User: The target is a bacterial DUF4279 domain-containing protein: MNEGEVYFALFADEFDPDEVTKIVGIDPTTTRRKGNPIPRCTFWEYSTGKIEDEVVDVYEMSSSLIATLALHADKIIQAKERFGLQAVLAVVLTVTPDDSKSTPAIGFESEVIAFLHKVGATIDIDTYRGES

The starting design is a 66-residue minibinder: DVRVRLNIIEEDEYLIIVIYLGGRVYVLEVPKDVDFEEFMKELREQGLSEDDALEVVDKFNRLKKR

Predicted starting complex, target first:
Amino acid sequence: MNEGEVYFALFADEFDPDEVTKIVGIDPTTTRRKGNPIPRCTFWEYSTGKIEDEVVDVYEMSSSLIATLALHADKIIQAKERFGLQAVLAVVLTVTPDDSKSTPAIGFESEVIAFLHKVGATIDIDTYRGES
Amino acid sequence: DVRVRLNIIEEDEYLIIVIYLGGRVYVLEVPKDVDFEEFMKELREQGLSEDDALEVVDKFNRLKKR
Repeated sequence: MNEGEVYFALFADEFDPDEVTKIVGIDPTTTRRKGNPIPRCTFWEYSTGKIEDEVVDVYEMSSSLIATLALHADKIIQAKERFGLQAVLAVVLTVTPDDSKSTPAIGFESEVIAFLHKVGATIDIDTYRGES
Repeated sequence: DVRVRLNIIEEDEYLIIVIYLGGRVYVLEVPKDVDFEEFMKELREQGLSEDDALEVVDKFNRLKKR
């Protein structure tokens, strides 16, 4: 079974994610605070959640996410500057080992690319290949 | 702030982890239930610094929890 998750994250060594929420104006789906020794960073994340499907479509998942986030782009930039944050759009895929099944559709529409460039975000794609 | 990328291949009893870090590639084979100490030991034996190894373990845990 193919699985996918797309999330946008703001992160730095240490900051208060609640202050980021106040500036950005969107509740995160998850926050993670720096631990000892892990996690290495604090994160403010806004996610599609995990999708398990025969067809995992990164174009659609990323576009859906950015439809909301882009409305707050100027505030995201403000939060980044105020707290010295980095931004990433992360794609986490679990690909079925069954060669007869379609792999996830991976790509990004121009609107997604424009938003990521505007807020100074990178793209990170992590893959995981299941046995069973 | 070291960027780590992982590709993880799950086998019956172990994981193959391909690690991209600092312009280098590392390949490890670890038990599916590898704990923190064992994973750190394997990474250090591959030549990663303690700080780089912590980044790898941190990334791995984030992926496993999703």

Where do they meet?

Advisor: The binder's first strand pairs with the target strand at T127 to R129, while its second helix lies across the target's P37 to R40 loop and the neighboring sheet. No design here has been made or assayed; all structures and binding effects are computed. Each mutant is compared with the template, the best design so far.

User: What happens with R5T, E10D, E55D and K64F together?

Advisor: Computed binding goes up, and this mutant becomes the template. In the binder's first strand, T5 hydrogen-bonds to target D124, which the arginine only grazed. D10 keeps its hydrogen bonds to target Y128 and R129 but no longer packs against G130 and E131. In the second helix, D55 preserves the salt bridge to target R40, and F64 rests against target Y128, which the lysine hardly reached. Binder L6 also gains backbone pairing with target T127. Ring packing and fuller strand pairing are plausible benefits, but no single change can take the credit.

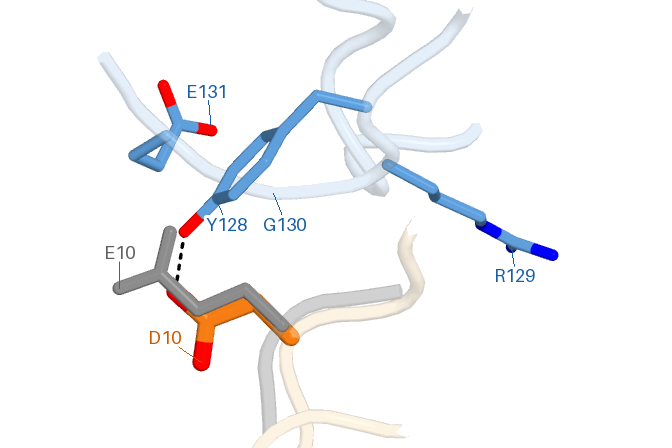
E10D beside target Y128, R129, G130 and E131, with the old side chain gray, the new one orange and target residues blue. Only one of the repeated predictions is pictured each time, with dashes for its possible hydrogen bonds; the discussion ignores those that don't recur across predictions.

User: What about D1R, at the binder's N-terminus?

Advisor: It is a poorer predicted binder, so the template stays. The aspartate only brushed target C41, whereas the arginine brings a positive charge near target R40. Binder L6 and N7 also lose hydrogen bonds to the target strand. Repulsion may be disturbing how the binder sits.

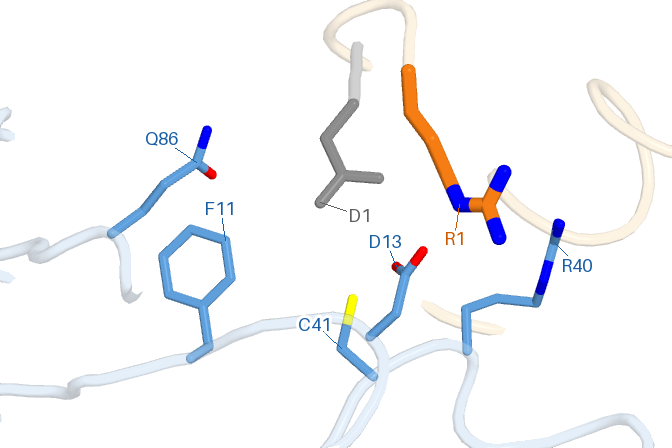
D1R with target F11, D13, R40, C41 and Q86.

User: And D1S, I8L, F36L and D55F?

Advisor: This mutant scores far below the template and is dropped. No reliable bound arrangement emerges, so its contacts cannot be read. In the template, binder I8 pairs with the target strand, F36 in the first helix touches target P37, and D55 forms a salt bridge with target R40. Phenylalanine cannot make that bridge, but the cause remains unresolved.

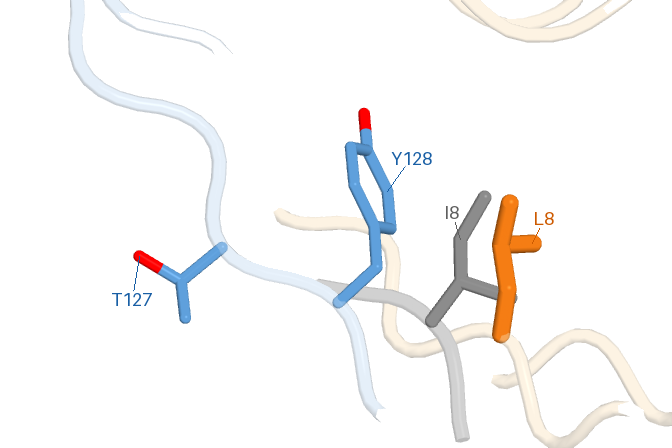
I8L beside target T127 and Y128.

User: What does L63N do in the second helix?

Advisor: Computed binding is about level, and the template is unchanged. The leucine packed against target V92 and D126. The asparagine still touches V92 and hydrogen-bonds to target Y7 and D126. However, binder L6 and D10 lose hydrogen bonds along the target strand, which may offset the gain.

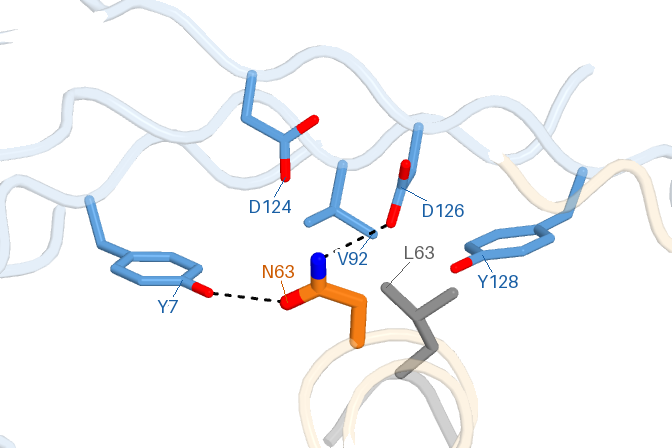
L63N among target Y7, V92, D124, D126 and Y128.

User: How does L54Y fare, earlier in that helix?

Advisor: It is predicted to destabilize the complex and is not kept. The leucine lay against target P37 and R40. The tyrosine adds contact with I38 and a hydrogen bond to the P37 backbone, but binder L6 loses its pairing with target T127, and D10 comes away from target Y128. The larger ring may gain on the loop at the strand's expense.

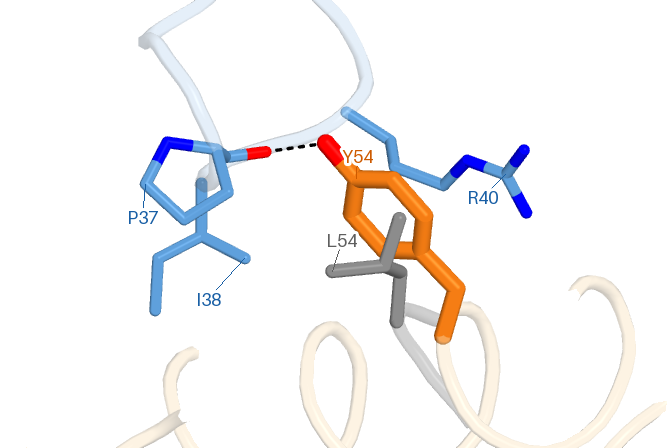
L54Y against target P37, I38 and R40.

User: What about N7H with L28V?

Advisor: The pair scores above the template and is carried forward. Binder H7 hydrogen-bonds to target T127, just as the asparagine did, and position 28, in the third strand, has no lasting target contact with either side chain. The contacts do not explain the gain or show which change supplies it.

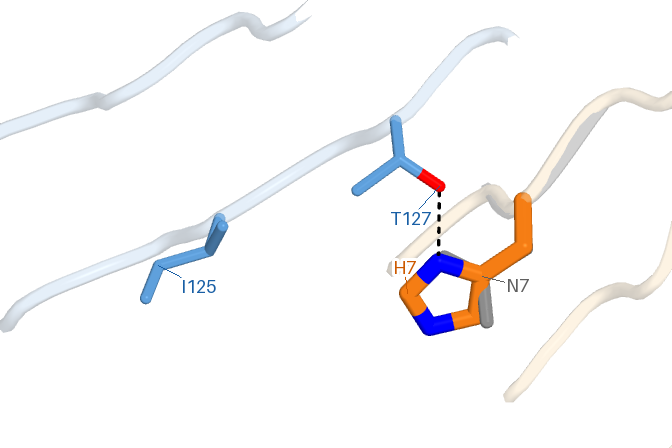
N7H beside target I125 and T127.

User: What does L63N do on this template?

Advisor: Here it is predicted to stabilize the complex, and it joins the template. Binder N63 again keeps the leucine's contact with target V92 and hydrogen-bonds to target Y7 and D126, now packing against Y7 as well. The strand bonds survive, and binder F64 extends its packing to target V92, D126 and T127. An amide seems to suit this partly polar patch, though its benefit depends on the rest of the binder.

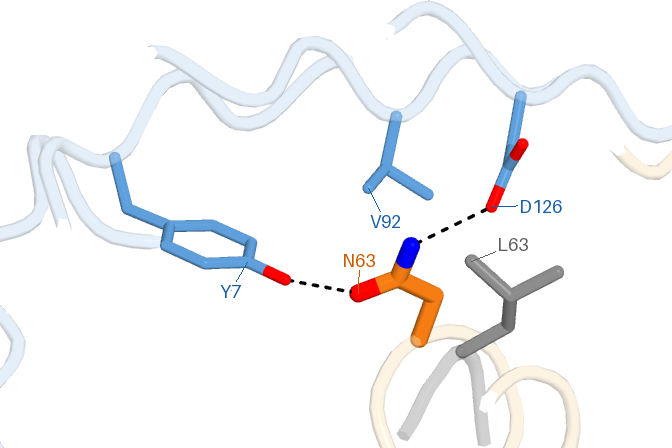
L63N with target Y7, V92 and D126.

User: And I17V, in the second strand?

Advisor: The prediction hardly moves, so the template keeps I17. Neither side chain makes a sustained contact with the target. Binder D10 loses its packing against target G130, apparently at little cost.

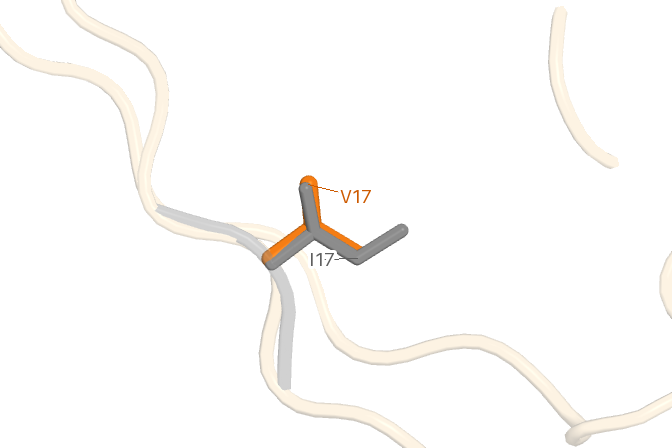
I17V, with no target residue near enough to draw.

User: What happens with H7Y, I8Q, F36I and F64N?

Advisor: Computed binding goes down sharply, and the mutant is discarded. The binder's new Y7 lies against target Y128 instead of hydrogen-bonding to T127. Binder Q8 loses the backbone pairing with target T127 and R129, I36 retains target I38 but not P37, and N64 gives up all the phenylalanine's packing. The strand pairing appears to come apart, though the blame cannot be divided among the changes.

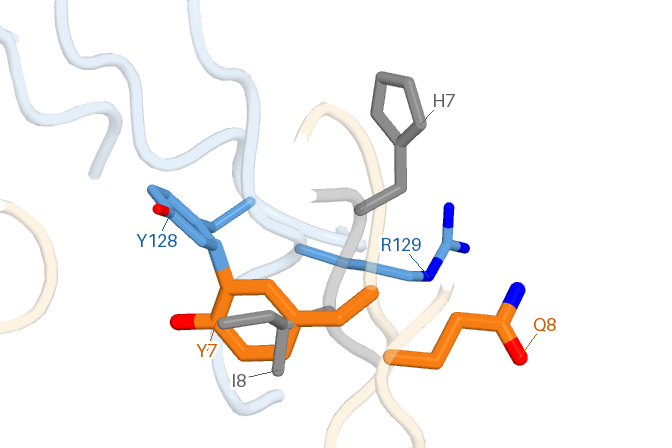
I8Q and H7Y near target Y128 and R129, with the old binder overlaid on the new pose.

User: How about V4D with L54V?

Advisor: This is a poorer predicted binder, and the template stands. Position 4, just before the binder's first strand, only skims target D124 and D126 either way, but aspartate adds an acid near those acids. Binder V54 keeps target R40 and loses P37. Either charge repulsion or the shorter side chain could be responsible.

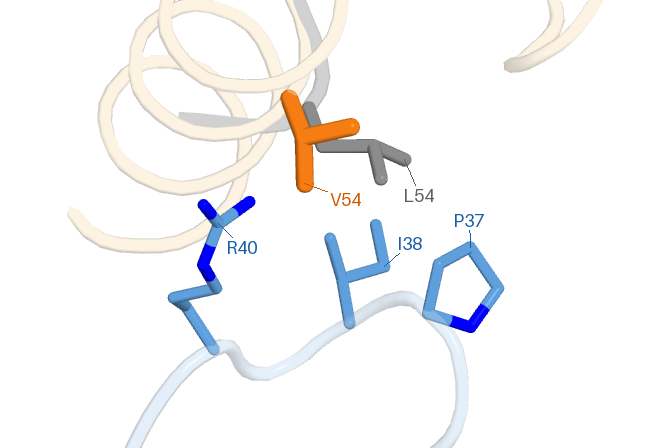
L54V beside target P37, I38 and R40.

User: What does F36D do?

Advisor: It scores about even with the template and is not adopted. The binder's phenylalanine packed against target P37 and I38, while the aspartate scarcely reaches I38. Binder V57 now contacts that isoleucine and may compensate, so the ring looks dispensable.

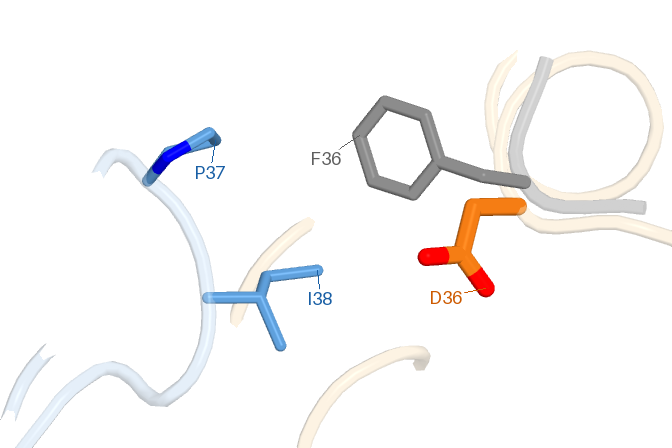
F36D near target P37 and I38.

User: And I8V?

Advisor: Computed binding holds steady, and I8 stays. Like isoleucine, valine pairs its backbone with target T127 and R129 and packs against Y128. Both are beta-branched and favor strands, which probably explains the tolerance.

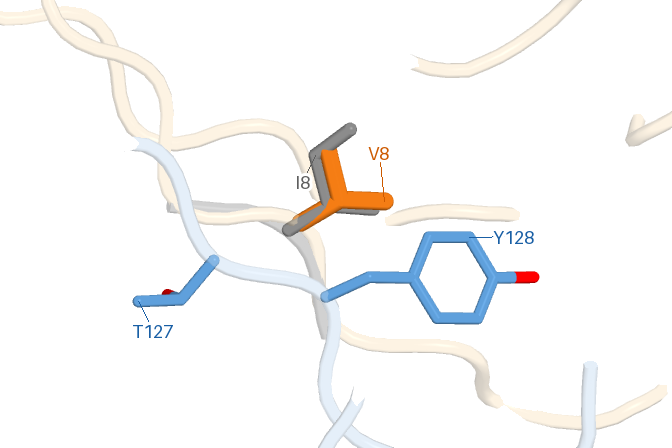
I8V beside target T127 and Y128.

User: What about L43A, in the binder's first helix?

Advisor: It is a better predicted binder and becomes the template. Neither leucine nor alanine has a stable contact with the target. Elsewhere, binder F36 leaves target P37 and I38, while binder V57 moves against I38. The smaller side chain may let the helices settle differently, but the contacts give no clear explanation.

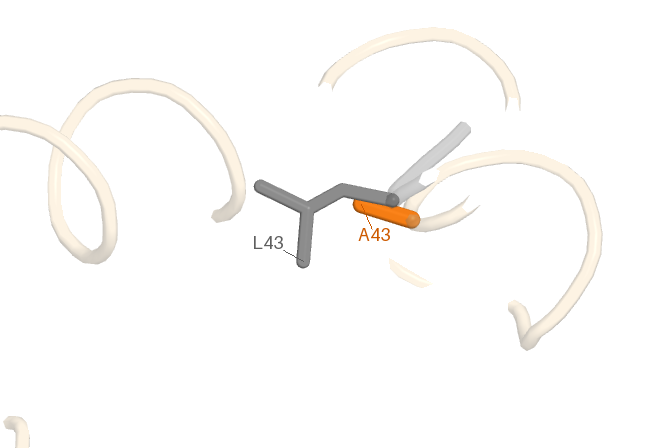
L43A, with no target residue within drawing range.

User: How does F64Q fare?

Advisor: It is predicted to destabilize the complex severely, so F64 remains. The ring covered target V92, D126, T127 and Y128, whereas glutamine only grazes Y128. Binder D10 and L15 lose their contacts with that tyrosine too. This isolated change suggests that the broad, hydrophobic ring anchors the helix and supports the packing around target Y128.

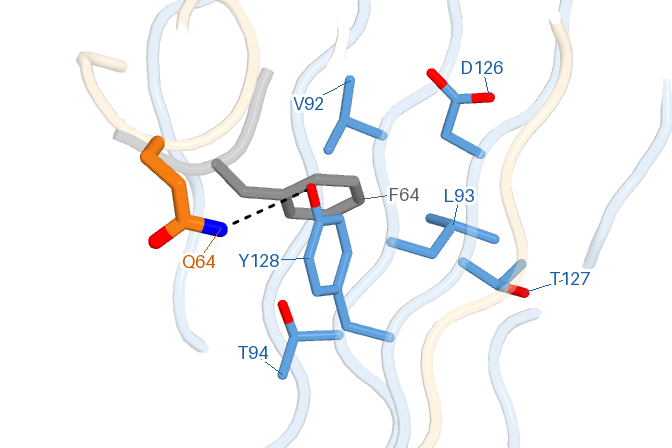
F64Q with target V92, L93, T94, D126, T127 and Y128.

User: What about R3L with K59N?

Advisor: The predicted complex is about as stable as before, and neither change is kept. Near the binder's N-terminus, L3 trades a hydrogen bond to target T122 for packing against target F11. In the second helix, N59 replaces salt bridges to target D124 and D126 with a hydrogen bond to D126. Both swaps may be mild, or their effects may cancel.

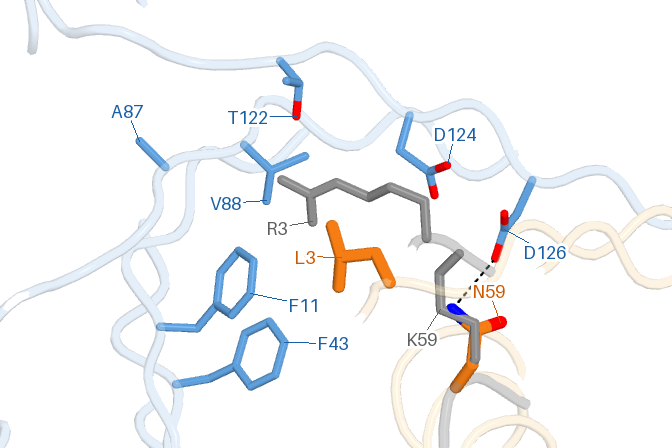
R3L and K59N with target F11, F43, A87, V88, T122, D124 and D126.

User: And D1S by itself?

Advisor: It scores much like the template, which keeps D1. The aspartate hydrogen-bonds to target Q86 in this template, while serine finds no regular partner. That bond seems to matter little, so the earlier arginine probably suffered from its own charge or bulk.

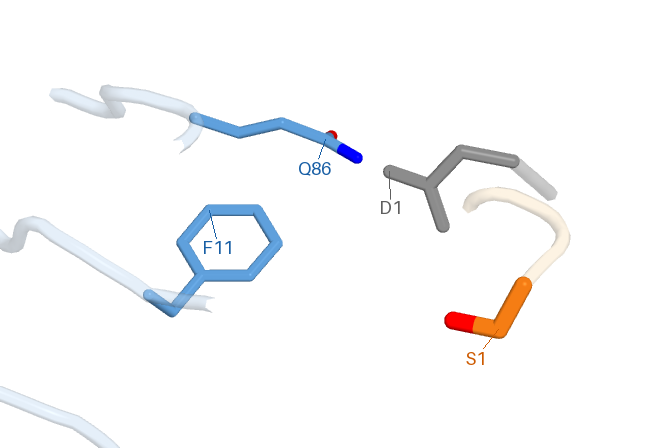
D1S near target F11 and Q86.

User: What happens with K59Y and F64V?

Advisor: This mutant is a far poorer predicted binder and is set aside. Its placement on the target is too uncertain to assign contacts. Tyrosine cannot form the lysine's salt bridges to target D124 and D126, and valine offers much less surface than the ring that covered target V92 and Y128. Losing F64 is a likely cause given F64Q, but K59Y may contribute.

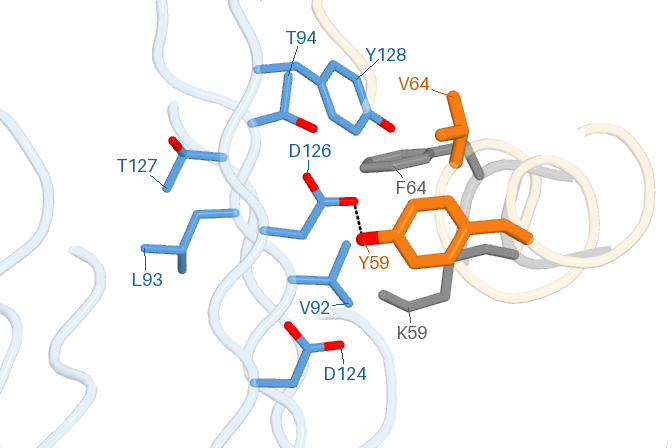
F64V and K59Y with target V92, L93, T94, D124, D126, T127 and Y128.

User: What does L6F do in the first strand?

Advisor: Computed binding goes down steeply, and the template retains L6. The leucine's backbone hydrogen-bonded to target D126 and T127. The phenylalanine instead lies against target Y128, and binder T5, H7 and I8 lose hydrogen bonds along the target strand. The bulkier ring probably cannot fit without displacing the paired strands.

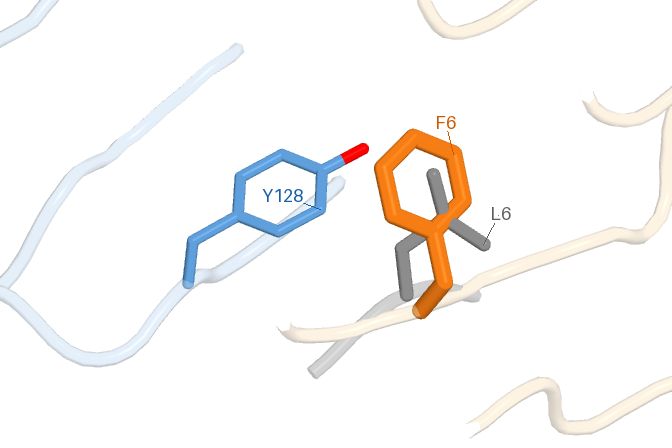
L6F beside target Y128, with the old binder overlaid on the new pose.

User: Which design is best overall?

Advisor: The template that includes L43A scores far above the start, and its interface is predicted with confidence. It carries R5T, N7H, E10D, L28V, L43A, E55D, L63N and K64F.

Its sequence is: DVRVTLHIIDEDEYLIIVIYLGGRVYVVEVPKDVDFEEFMKEAREQGLSEDDALDVVDKFNRNFKR

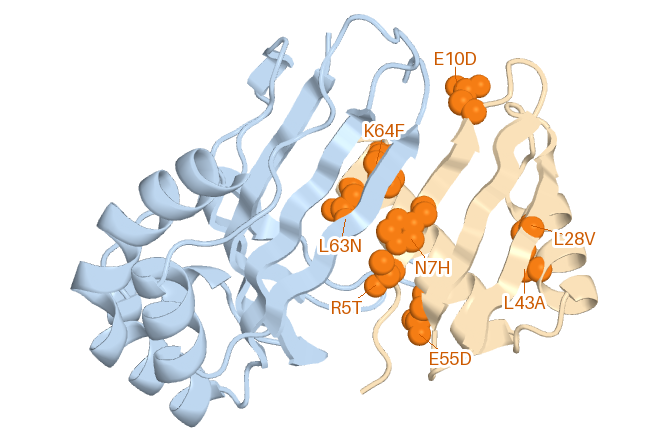
The final complex, with the target pale blue, the binder pale orange and side chains that differ from the start as orange spheres.

User: What does this target want from a binder?

Advisor: The predictions favor a strand paired along target D124 to R129. That means leucine rather than phenylalanine at binder position 6, isoleucine or valine at 8, and hydrogen-bonding side chains at 5, 7 and 10. They also favor a helix with phenylalanine at 64, covering target V92 and Y128. Beside it, asparagine at 63 can help by bonding to target Y7 and D126, provided the strand pairing holds.

At the target's P37 to R40 loop, the best design uses a medium hydrophobic side chain, L54, and the acids D51 and D55 against R40. Binder K59 and R66 meet acidic target patches, though neither is varied alone. Binder positions 17 and 36 tolerate the single changes tried, and alanine is favored at 43, away from the interface.

The predictions argue against arginine at binder position 1, tyrosine at 54, giving up the ring at 64, and new local contacts that come at the cost of the strand pairing.